User: The target is a LytTR family transcriptional regulator from Pinibacter: MKSYFFVRHNSMMHKVNFSEIVFIEGCRNYVKIHTQVNMFMSLANMKDLEDVLPGDQFIRIHKSFIVNVDKINLLSKNEVCINKQQCFPVGETFRDKVDSFISSNLI

The starting binder is a nanobody: EVQLVESGGGLVQAGGSLRLSCVASGIDVDLSALAWYRQPPGNERDWVATIVQEDLYYADSVKGRFTVSRDNAKNTLYLQMNSLEPEDTATYYCWDIVLRIWGQGTLVTVSS

The two are predicted to dock like this:
């Protein structure tokens, strides 16, 4: 339904479309939302973002990483990669979710 | 400006040990997703180990022999390499996964 949210950046509220997001990084008391050209910080936690983001477009693979499925180019049981040089580890408690994602999308 | 600087490489006999250091500036190592990679002569870079917060991940080829740690006061990531084999000969690189920044590398040569 909703395809965007706003985040504060440089004293302005910045619109971030979900399609622009590459991945989200969890950092203690805040998150970093990474697009191809920018990074936005928000006082939120990974669980809240996981609940807000469309479950068919984003997958949480680690306590510290949520990835846009449209930006994933390589996968293995242990890592999810945006490209050959940028790979994120799959956390042990997220292994089943990642395995299910692979199974549902493998031809 | 973010920089990663590796050191501690050198020539070592098979079965020996070395500790590599990666000194970071512009980031905090305890808040970063960092990895060690290595590039054997004439080959592509291979993944060695990753640290994200408290979680450690190792390639099968180094598991049980290599250990990653960090010293937050010195803002430094370490790779302790034990039971070195000639196949461990490579240039070792520190890598920030999120920022996609490589260090300059430090050469490790393991002789038989």
């Amino acid at each position: 339904m909703k395809s965007y949210f706003f985040v504060r950046h440089n004293s302005m509220m910045h619109k971030v479309n979900f399609s622009e997001i590459v991945f989200i990084e969890g950092c203690r008391n805040y998150v970093k939302i990474h697009t191809q050209v920018n990074m936005f910080m928000s006082l939120a936690n990974m669980k809240d973002l996981e609940d807000v983001l469309p479950g068919d477009q984003f997958i949480r693979i680690h306590k510290s990483f949520i990835v846009n499925v449209d930006k994933i180019n390589l996968l293995s049981k242990n890592e999810v990669c945006i490209n050959k040089q940028q790979c994120f580890p799959v956390g042990e408690t997220f292994r089943d979710k990642v395995d299910s994602f692979i199974s549902s999308n493998l031809i | 400006e973010v920089q990663l600087v590796e050191s501690g490489g050198g020539l070592v006999q098979a079965g020996g040990s070395l500790r590599l250091s990666c000194v970071a500036s512009g980031i905090d190592v305890d808040l970063s997703a960092l990895a060690w990679y290595r590039q054997p002569p004439g080959n592509e870079r291979d993944w060695v180990a990753t640290i994200v917060q408290e979680d450690l991940y190792y390639a099968d080829s180094v598991k049980g022999r290599f250990t990653v740690s960090r010293d937050n006061a010195k803002n430094t990531l370490y790779l302790q390499m034990n039971s070195l084999e000639p196949e461990d000969t490579a240039t070792y690189y520190c890598w920030d996964i999120v920022l996609r920044i490589w260090g300059q590398g430090t050469l490790v040569t393991v002789s038989s």

Where do they meet?

Reply: The site centers on target strand residues Gln86 to Pro89, with His62, Phe65 and neighboring loops. The binder's CDR2 lies against His62 and Pro89, CDR3 hydrogen-bonds through its backbone to Gln86, and CDR1 reaches Arg28. Numbering is sequential along each chain, not an antibody scheme. All structures and effects here are predicted, and none comes from measurement.

User: What does Tyr57Gln in the binder's CDR2 do?

Reply: It is predicted to stabilize the complex and becomes the current lead. Tyrosine hydrogen-bonds to target His62 and rests on Pro89, whereas glutamine bonds to the backbone of Val90. The slimmer side chain may fit better, even though binder Asp55 loses its salt bridge to target Lys63.

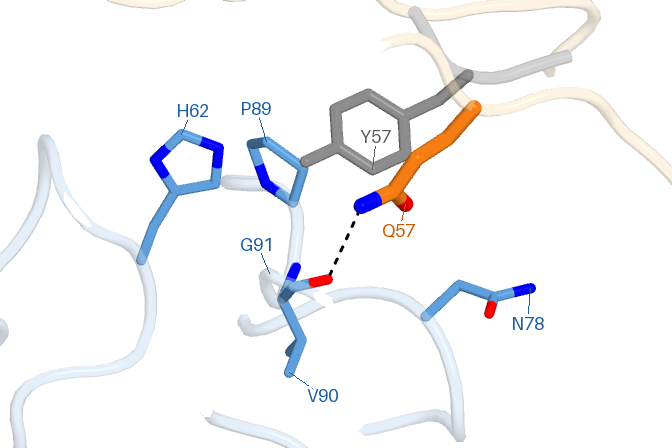
Tyr57Gln near target His62, Pro89 and Val90, with the old side chain gray, the new one orange and target residues blue. Here and below, any dashes link polar atoms that lie close in one sampled model; the text counts only contacts that most of the models share.

User: And Arg100Asp, in CDR3?

Reply: This variant comes out far behind in the prediction. Both residues touch target Gln86, but binder Val52 loses contact with target Pro89. The charge reversal or the shorter side chain could be responsible.

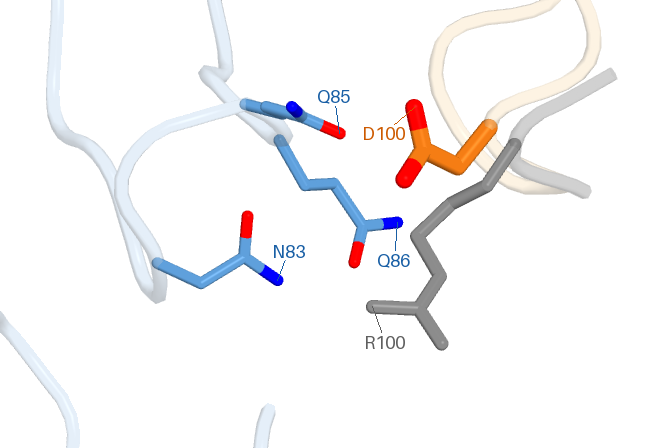
Arg100Asp beside target Asn83, Gln85 and Gln86.

User: How does Gln53Leu in CDR2 fare?

Reply: Predicted affinity is lower. Glutamine hydrogen-bonds to target Ser64, while leucine only grazes Lys63 and Ser64. This polar loop probably favors a partner that can hydrogen-bond.

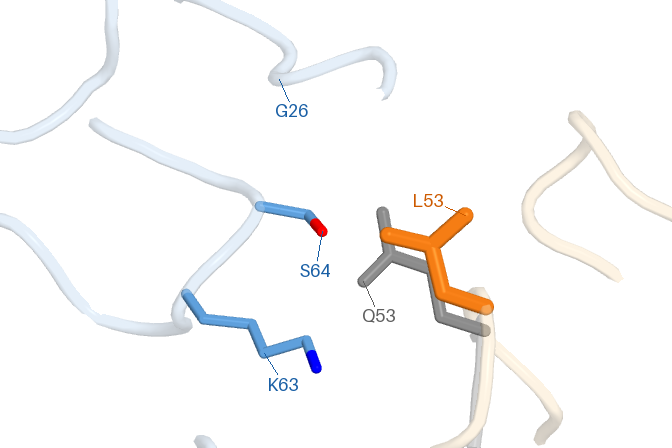
Gln53Leu with target Gly26, Lys63 and Ser64.

User: What about Arg100Glu?

Reply: It is expected to hurt badly. Glutamate keeps arginine's contact with target Gln86, so the contacts don't explain the loss. Since both acids fare poorly despite different lengths, negative charge is the likelier cause.

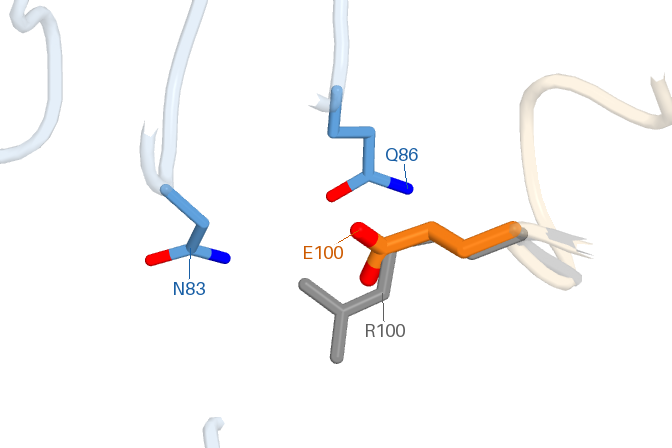
Arg100Glu next to target Asn83 and Gln86.

User: What happens with Ile97Thr in CDR3?

Reply: The edit is predicted to destabilize the complex severely. Isoleucine lies against target Phe88 while its backbone bonds to Gln86; with threonine, the binder has no reliable placement. A smaller, polar side chain presumably covers the aromatic ring less well.

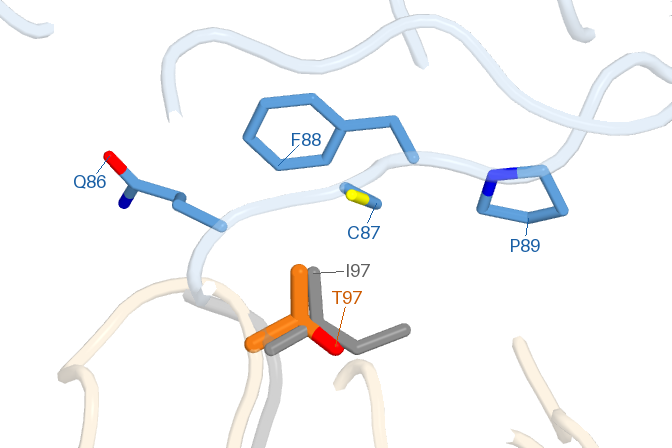
Ile97Thr with target Gln86, Cys87, Phe88 and Pro89.

User: And Thr50Glu in CDR2?

Reply: It is predicted to be strongly deleterious. Threonine sits against target Pro89, and the variant's binding position is too uncertain to read new contacts from. A longer, charged side chain may be hard to fit beside that nonpolar ring.

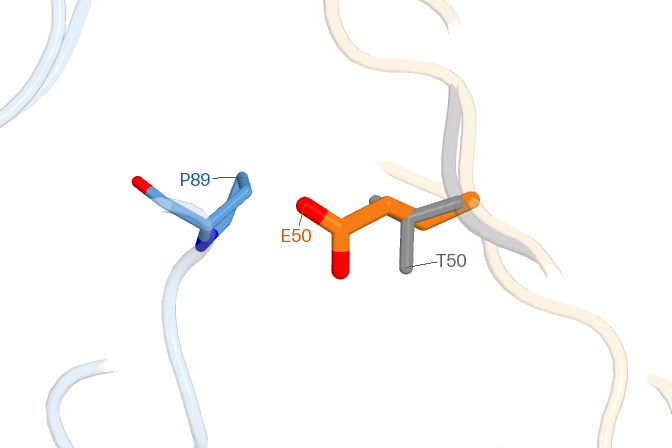
Thr50Glu near target Pro89, with the variant overlaid on the earlier design's pose.

User: Suppose Thr50Trp comes together with Val52Met?

Reply: The pair falls far behind in the prediction. Thr50 and Val52 normally share target Pro89, with Val52 also touching His62 and Phe65, and the variant has no trustworthy docking arrangement. Crowding is plausible, but neither edit can be blamed individually.

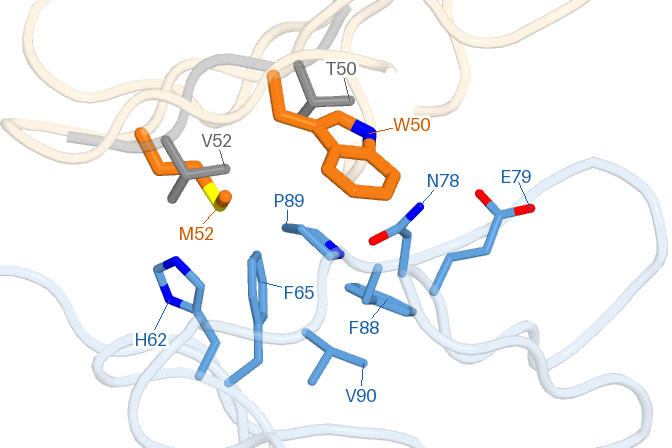
Thr50Trp and Val52Met among target His62, Phe65, Phe88 and Pro89.

User: What about Asp28Ile in CDR1 with Arg100Ile?

Reply: Together they are predicted to be beneficial, and both enter the current lead. Binder position 28 makes no lasting target contact before or after. Ile100 touches target Gln85 as well as Gln86. The binder's framework also joins in: Tyr37 hydrogen-bonds to target Glu79, and Trp47 meets Asn78 and Glu79. The broader interface may explain the gain, though neither edit is isolated.

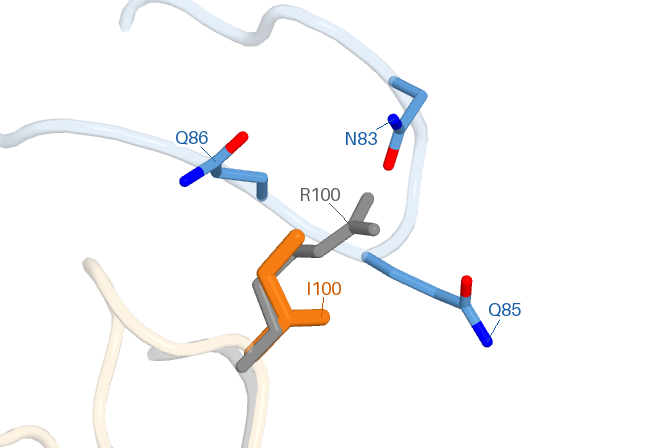
Arg100Ile beside target Asn83, Gln85 and Gln86.

User: How does Trp95Asn in CDR3 compare?

Reply: It comes out ahead in the prediction and is carried into the current lead. Tryptophan hydrogen-bonds to the backbone of target Gln85, whereas asparagine hardly reaches that residue. Instead, binder framework residue Trp102 bonds to Gln85's backbone and side chain, suggesting that the smaller residue makes room for it.

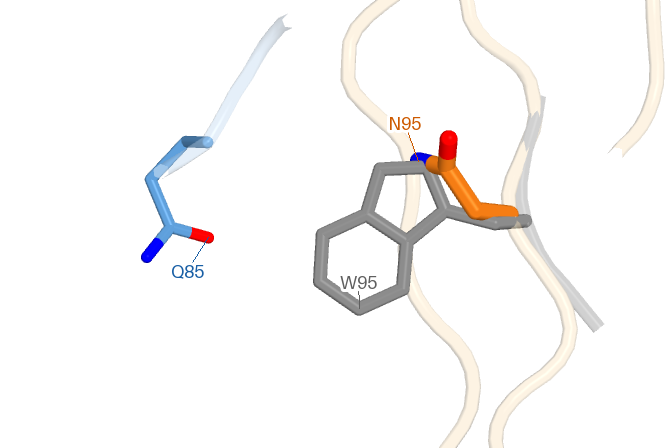
Trp95Asn near target Gln85.

User: And Gln57Tyr combined with Ile100Lys?

Reply: Predicted affinity drops. Tyr57 trades the bond to target Val90 for contacts with His62, Pro89 and Gly91, and Lys100 keeps Gln86 but gives up Gln85. Binder Asp55 regains its salt bridge to target Lys63 but loses its bond to His62. The result agrees with the earlier preference for glutamine over tyrosine, though lysine may contribute.

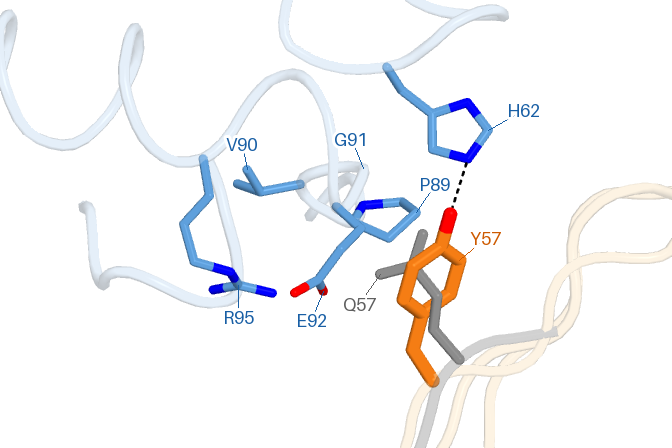
Gln57Tyr with target His62, Pro89, Val90 and Gly91.

User: What does Glu54Asp in CDR2 do?

Reply: It is predicted to be neutral, so the current lead stays. Neither acid holds a steady target contact, which probably makes length unimportant here.

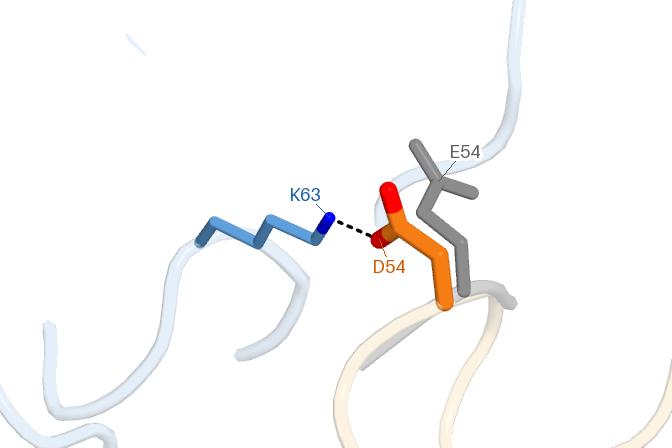
Glu54Asp and target Lys63.

User: And Ile100Asp?

Reply: This edit is expected to hurt. Aspartate retains target Gln86 but loses Gln85, and binder Trp102 loses its hydrogen bonds to Gln85 too. Again, an acid seems poorly suited to this position.

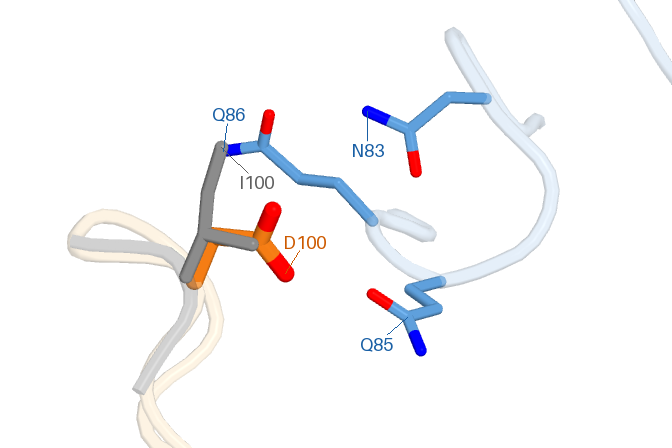
Ile100Asp beside target Asn83, Gln85 and Gln86.

User: What about Thr50Val with Ile100Ser?

Reply: The prediction puts this variant level with the current lead, and it is not kept. Valine, shaped much like threonine, still rests on target Pro89. Serine touches Gln86 and hydrogen-bonds to Gln85's backbone, perhaps making up for isoleucine's lost bulk.

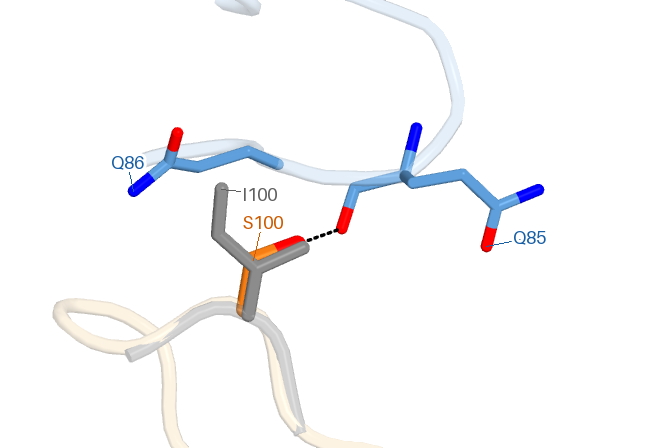
Ile100Ser with target Gln85 and Gln86.

User: How does Glu54Lys fare?

Reply: Predicted affinity is essentially unchanged. Lysine, like glutamate, finds no regular partner on the target, so even reversing the charge here appears to matter little.

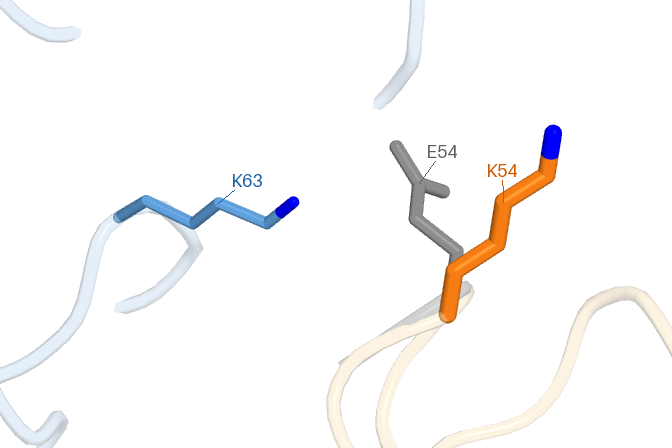
Glu54Lys and target Lys63.

User: And Leu31Met in CDR1?

Reply: It is expected neither to help nor to hurt. Although Leu31 touches target Arg28 in the starting design, it has no consistent contact in the current lead, and methionine makes none either.

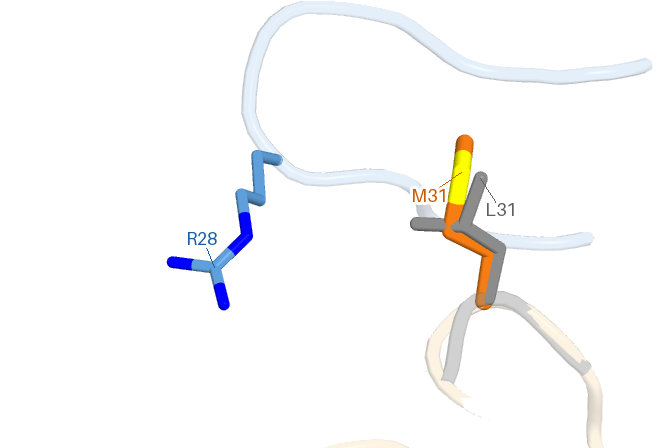
Leu31Met and target Arg28.

User: What happens with Gln57Leu?

Reply: The predicted effect is neutral, and glutamine stays. Leucine gives up the bond to target Val90's backbone and leans on Pro89, while binder Ala33 and Val98 gain contact with target Phe65. That hydrogen bond therefore looks replaceable by nonpolar contact.

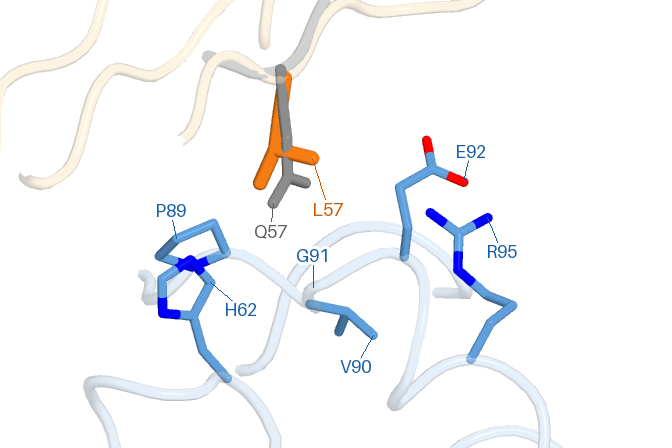
Gln57Leu near target His62, Pro89 and Val90.

User: What about Thr50Ala with Ile100Val?

Reply: They come out about even with the current lead in the prediction and are not adopted. Alanine still reaches target Pro89, and valine still touches Gln85 and Gln86. Preserving those contacts probably makes the smaller side chains acceptable.

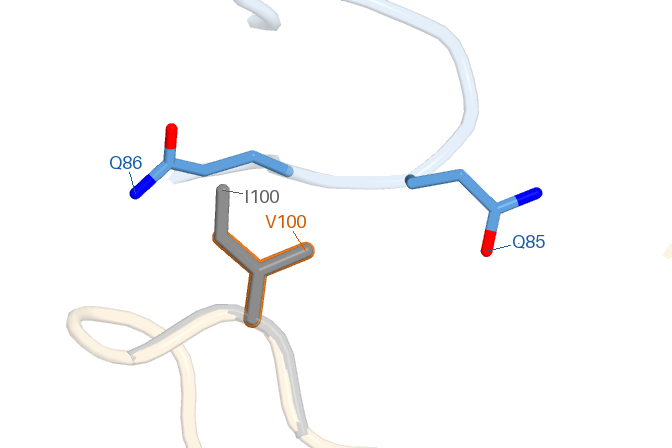
Ile100Val beside target Gln85 and Gln86.

User: And Asn95Met?

Reply: It is predicted to be deleterious. Methionine, like asparagine, only brushes target Gln85, but binder Trp102 loses its hydrogen bonds and close contact with that residue. As with tryptophan at 95, a larger side chain may keep Trp102 from settling there.

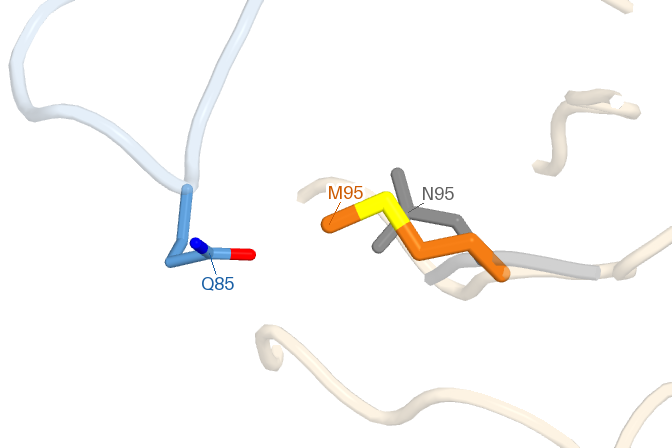
Asn95Met near target Gln85.

User: Which design is best overall?

Reply: The one carrying Asp28Ile, Tyr57Gln, Trp95Asn and Arg100Ile comes out far ahead of the start in the prediction, with a confidently modelled interface. Its sequence is: EVQLVESGGGLVQAGGSLRLSCVASGIIVDLSALAWYRQPPGNERDWVATIVQEDLQYADSVKGRFTVSRDNAKNTLYLQMNSLEPEDTATYYCNDIVLIIWGQGTLVTVSS

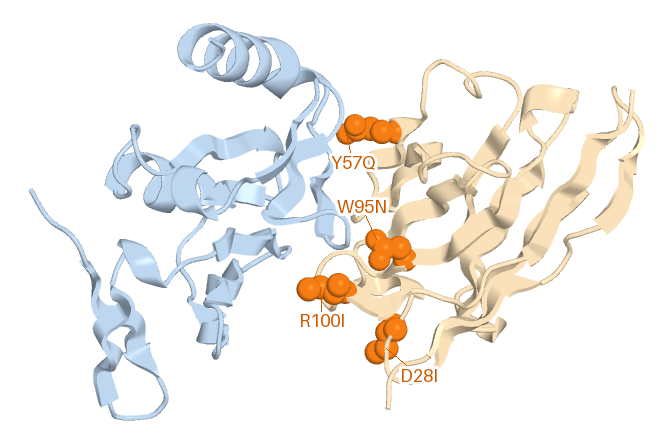
The whole final complex, with the target pale blue, the binder pale orange and side chains that differ from the start as orange spheres.

User: So what does this target want from a binder?

Reply: The predictions favor a CDR3 whose backbone at 97 and 98 bonds to target Gln86, with nonpolar Ile97 against Phe88 and Val98 against Phe23. They favor small, polar asparagine at binder position 95, apparently freeing Trp102 to engage target Gln85. An uncharged residue suits position 100: isoleucine, or valine or serine in the combinations tried.

In CDR2, they favor a small, uncharged side chain at 50 against target Pro89, with Val52 against His62 and Phe65, a hydrogen-bonding glutamine at 53, and glutamine or leucine at 57. Binder Asp55 bonds to target His62, and framework residues Tyr37 and Trp47 extend the interface around target Glu79. Binder positions 31 and 54 tolerate the edits tried.

The binder residues to avoid, on these predictions, are acids at 100, glutamate at 50, tryptophan at 50 paired with methionine at 52, leucine at 53, tyrosine at 57, bulky side chains at 95 and threonine at 97.